Researcher: The target is the CRISPR-associated endoribonuclease Cas2 from Methanosarcina acetivorans: MYVVIVYDVGVERVNKVRSFLREYMNWVQNSVFEGELTKAEFLKIKSRLKELIQESSDHIIFYSSRDRKYLGIEDLGTPKADTSNII

The starting nanobody is: QVQLVETGGGLVQPGGSLRLSCTASGYTFGEIAMNWVRQAPGKGLEWLSGIITVLDIIYYVDSVKGRFTISRDNAKNTLYLQMNSLQPDDTAVYFCARIYPRPSTGSARIYWGQGTQVTVSS

Predicted complex (target, then binder):
Amino acid sequence: MYVVIVYDVGVERVNKVRSFLREYMNWVQNSVFEGELTKAEFLKIKSRLKELIQESSDHIIFYSSRDRKYLGIEDLGTPKADTSNII
Amino acid sequence: QVQLVETGGGLVQPGGSLRLSCTASGYTFGEIAMNWVRQAPGKGLEWLSGIITVLDIIYYVDSVKGRFTISRDNAKNTLYLQMNSLQPDDTAVYFCARIYPRPSTGSARIYWGQGTQVTVSS
Repeated sequence: MYVVIVYDVGVERVNKVRSFLREYMNWVQNSVFEGELTKAEFLKIKSRLKELIQESSDHIIFYSSRDRKYLGIEDLGTPKADTSNII
Repeated sequence: QVQLVETGGGLVQPGGSLRLSCTASGYTFGEIAMNWVRQAPGKGLEWLSGIITVLDIIYYVDSVKGRFTISRDNAKNTLYLQMNSLQPDDTAVYFCARIYPRPSTGSARIYWGQGTQVTVSS
């Protein structure tokens, strides 16, 4: 499956997130990784990222698809504090 | 900083159409992705469609495929969502979520608009 990951994480955690994602995925630019993953690899990555981030202040978006034209979306964590207009 | 303004919401009858716009201003350099997200009363956020700008990829979730069309006008820095065949369960506040780099931190920043109400009722 094809996966794109975009992350909004605190400076104290960003290096661990980047170092971990480099083990599985291609670095596109700061905060952006992409790659072809097995379902098992994708589940492992989501589980590990949940351990690495602070869900109350960090936010990760996962775009996933079996074909690049039709991506599913998931997110992990919470939007930044200035999103009060959304809730 | 980036400011986002959504427009185009309103009241529409079932089967109707609306076009949402999201215009960005301020420091908008290096945009990573643009997304439409909605929140129905008493529900969480539902990500609907977007453009992953850095990879030139457009996506739709299954619930809106064939009814909603995302597009953009780069000269106006505006993201659009054409919504057709609207039904009562499409009633929600619709938000634009646009993502920009923060080079100093190696992370991104997600910016949100104020939201625009879409109500589908007879």

Where do they meet?

Modeller: The nanobody covers target strands bearing V4, V6, V32, I61 and Y63, and its CDR3 hydrogen-bonds to the backbone of target Y7. Numbering is sequential along each chain. However believable, these structures and binding effects are computed, not measured.

Researcher: In CDR2, I57 lies against target Y2 and L71. What does I57M do?

Modeller: Predicted binding is essentially unchanged, so the starting design stays. Methionine keeps the Y2 contact but leaves L71.

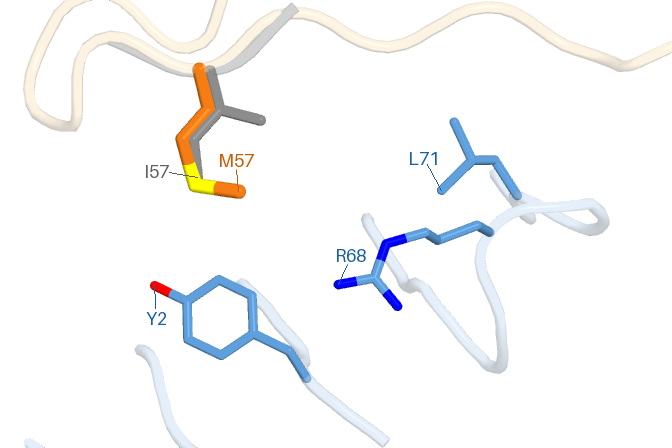
I57M near target Y2 and L71, with the old side chain gray, the new one orange and target residues blue. Throughout, dashed lines are the polar contacts of just the one model drawn; the discussion ignores those that don't recur across predictions.

Researcher: In CDR3, I99 contacts target V6 and P101 grazes target Q29. What about I99A+P101L?

Modeller: This variant is a better predicted binder and becomes the current lead. A99 only brushes V6, while L101 rests against target N30. Relieved crowding or added contact could each contribute.

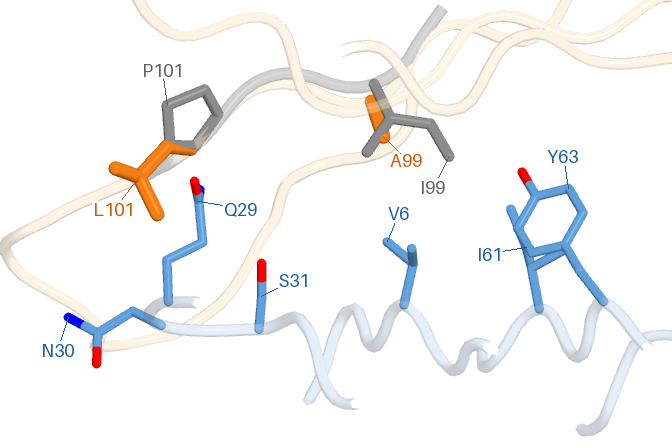
I99A+P101L near target V6, Q29 and N30.

Researcher: And A99I+P103E? A99 brushes target V6, and P103 has no consistent partner.

Modeller: The pair is computed to be unfavorable. The nanobody shifts: I99 meets target I61, framework W47 loses target H59 and I61, and binder R102 gains a salt bridge to target D8. Bulk at 99 may cause the displacement.

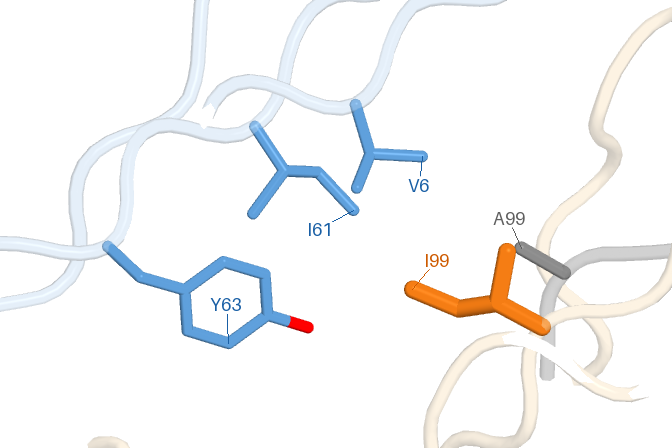
A99I near target V6, I61 and Y63.

Researcher: CDR2's Y59 touches target Y63 and L71, while CDR3's G106 skims target Y7, V14, N30 and S31. How does Y59P+G106N fare?

Modeller: It is a far poorer predicted binder. P59 keeps both partners and adds target I73, and N106 hydrogen-bonds to N30, so contacts don't explain the loss. Either mutation might strain the backbone.

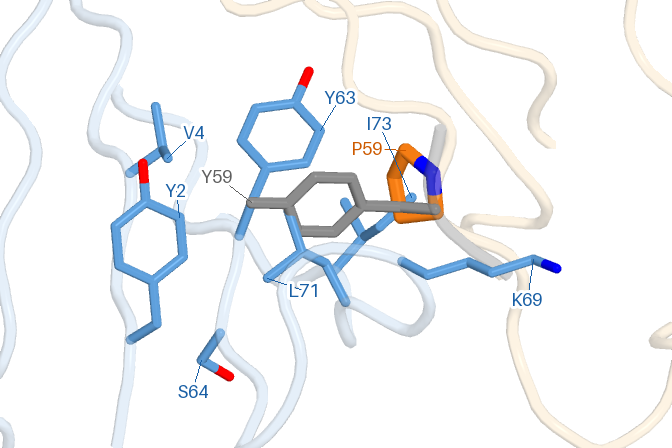
Y59P near target Y63, L71 and I73.

Researcher: In the current lead, I57 touches only target Y2. What about I57L?

Modeller: It is computed to be slightly favorable and is carried forward. Leucine also touches Y2, and binder W47 gains a hydrogen bond to target D75. The different branching may let the interface settle a little better.

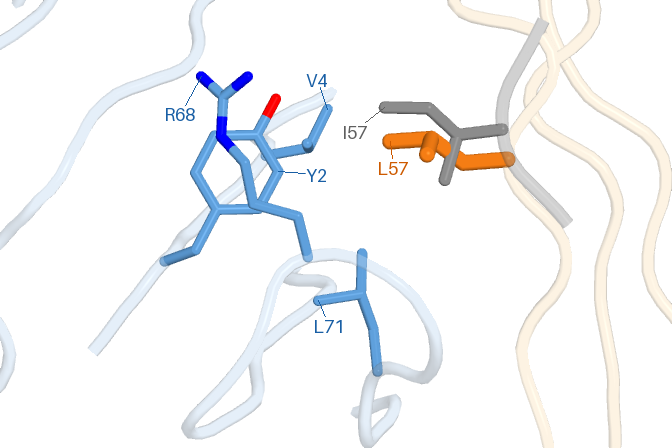
I57L near target Y2 and L71.

Researcher: What does G106S do alone, at the glycine skimming target Y7, V14, N30 and S31?

Modeller: The result is a much poorer predicted binder, which cannot be placed reliably on the target. Given the asparagine variant too, this position probably needs glycine's small size or backbone freedom.

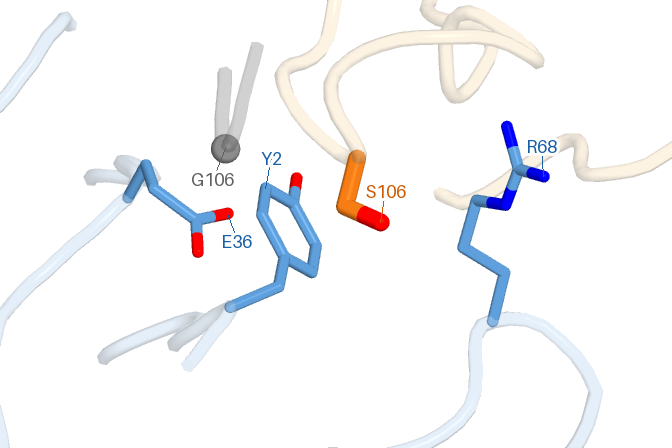
G106S near target Y2, E36 and R68, with the previous binder superimposed on the new pose.

Researcher: L57 contacts target Y2, and CDR3's S107 lies against target Y7, hydrogen-bonding to its backbone and that of V9. What about L57W+S107V?

Modeller: The pair is computed to be neutral, so the current lead stands. Tryptophan adds target S65 and L71, while valine, lacking a hydroxyl, trades the hydrogen bonds for contact with target V14. Gains and losses may cancel.

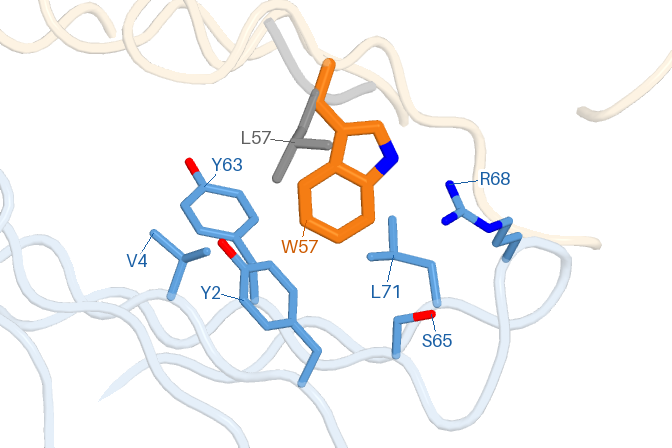
L57W near target Y2, S65 and L71.

Researcher: And A99I by itself, where alanine lightly touches target V6?

Modeller: That is computed to be strongly unfavorable. Isoleucine sits against V6, but binder N35 loses its packing with target Y63, and binder I110 with target I61. A small residue at 99 seems to let its neighbors seat properly, which suggests alanine contributes to the gain from I99A+P101L.

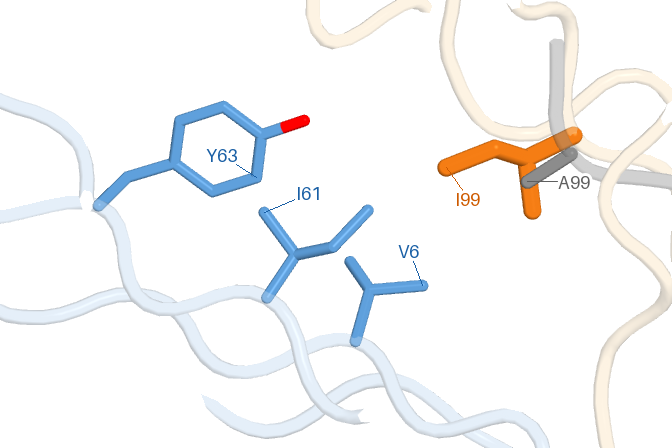
A99I beside target V6, I61 and Y63.

Researcher: L101 rests against target N30. What happens with L101F?

Modeller: It gives a slightly better predicted binder, which becomes the current lead. The partner is still N30, and the flat ring may cover its amide more fully.

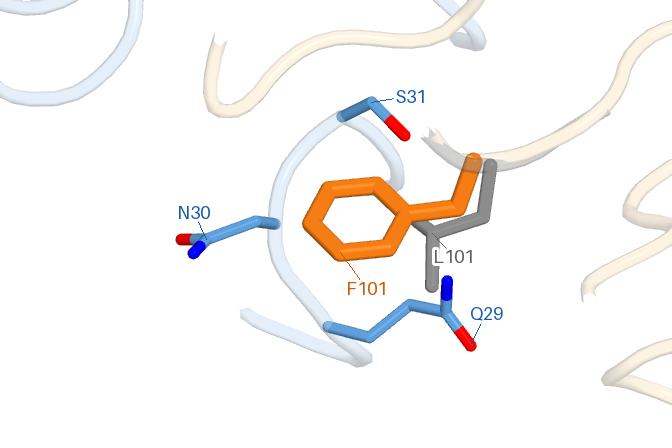
L101F near target Q29, N30 and S31.

Researcher: CDR2's L55 nestles among target V4, V28 and E34. What about L55R?

Modeller: This variant is a poorer predicted binder. Arginine forms a salt bridge with E34 but gives up both valines, and binder I52 also loses V4. The charge pair apparently cannot repay the lost hydrophobic packing.

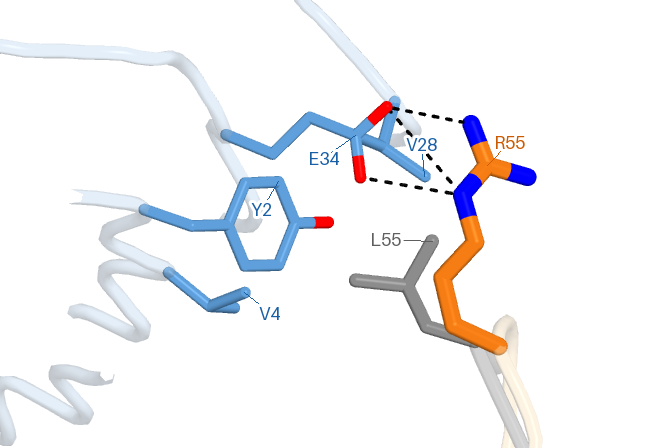
L55R near target V4, V28 and E34.

Researcher: Y59 now touches target Y63, S64 and I73, and CDR3's A108 shares a backbone hydrogen bond with target Y7. How does Y59I+A108R do?

Modeller: Together they are computed to be highly unfavorable, and no dependable binding arrangement emerges. Arginine might crowd the backbone pairing, but this variant cannot separate the two mutations.

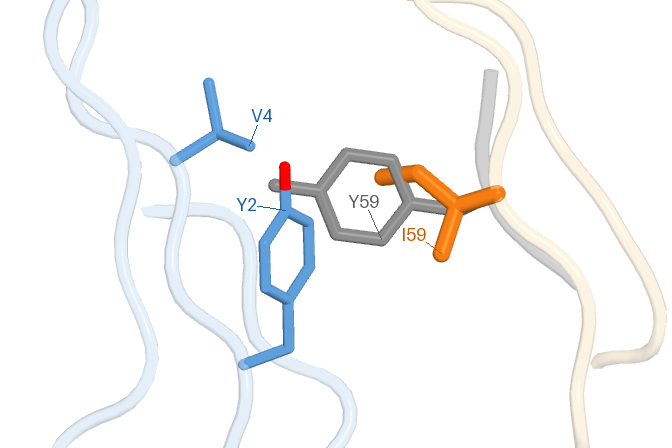
Y59I near target Y2 and V4, with the previous binder superimposed on the new pose.

Researcher: CDR1's I32 contacts target V6 and V32, and A99 grazes that same V6. What about I32H+A99L?

Modeller: That makes a far poorer predicted binder, with its position on the target uncertain. Polar histidine may suit the valines badly, and leucine may crowd position 99 as isoleucine seems to.

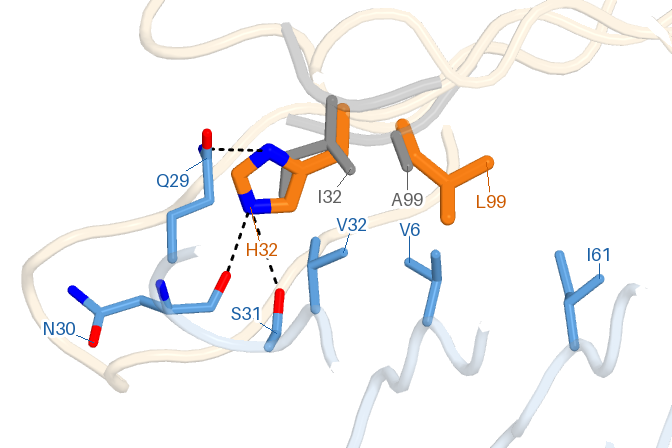
I32H+A99L near target V6, V32 and I61.

Researcher: CDR3's I110 lies against target D8, H59 and I61, and its backbone hydrogen-bonds to D8. What does I110L do?

Modeller: It is computed to be strongly unfavorable. Leucine retains only I61, and binder W47 loses packing with target H59 and D75, although the nanobody's N-terminus gains contacts. The fit probably depends on isoleucine branching close to the backbone.

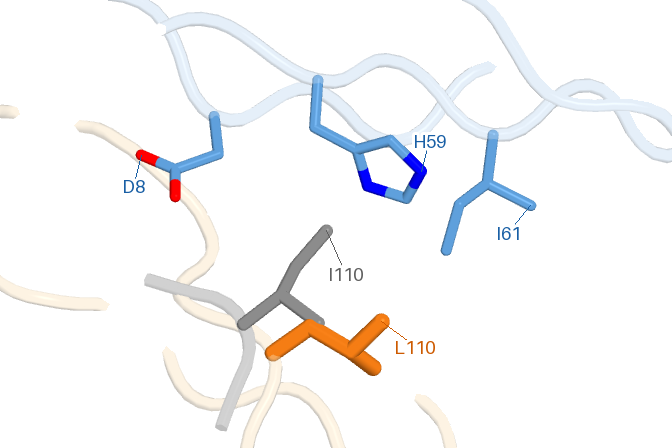
I110L near target D8, H59 and I61.

Researcher: And Y59A, at the tyrosine touching target Y63, S64 and I73?

Modeller: Predicted binding is about level, and the current lead is kept. Alanine contacts target L71 and I73, while binder Y60 gains a backbone hydrogen bond with L71. Such new bonds may offset losing the ring.

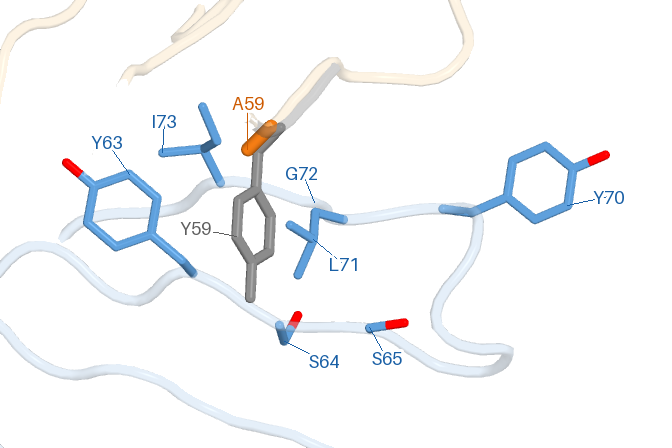
Y59A near target Y63, L71 and I73.

Researcher: Which design is best overall?

Modeller: The one carrying I57L+I99A+P101F. It is a far better predicted binder than the start, with moderate confidence in its modelled interface. Its sequence is: QVQLVETGGGLVQPGGSLRLSCTASGYTFGEIAMNWVRQAPGKGLEWLSGIITVLDLIYYVDSVKGRFTISRDNAKNTLYLQMNSLQPDDTAVYFCARAYFRPSTGSARIYWGQGTQVTVSS

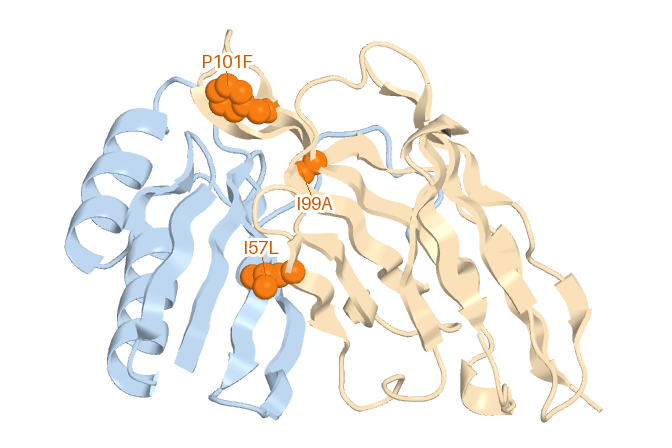
The final complex, with the target pale blue, the binder pale orange and the side chains from I57L+I99A+P101F as orange spheres.

Researcher: What does this target want from a binder?

Modeller: The predictions favor hydrophobic cover for its strands, supplied by binder I32, W47, I52, L55 and I110, with framework W112 against the target loop around P79. They also favor a CDR3 whose A108 pairs with the backbone of target Y7. That loop does best with small alanine at 99, glycine at 106 and isoleucine specifically at 110. Phenylalanine has a slight edge over leucine at 101.

Binder positions 57 and 59 are more forgiving: leucine is marginally preferred at 57, and either tyrosine or alanine serves at 59. The predictions argue against bulk at 99, a side chain at 106, altered branching at 110, and trading the hydrophobic contacts of L55 for a salt bridge.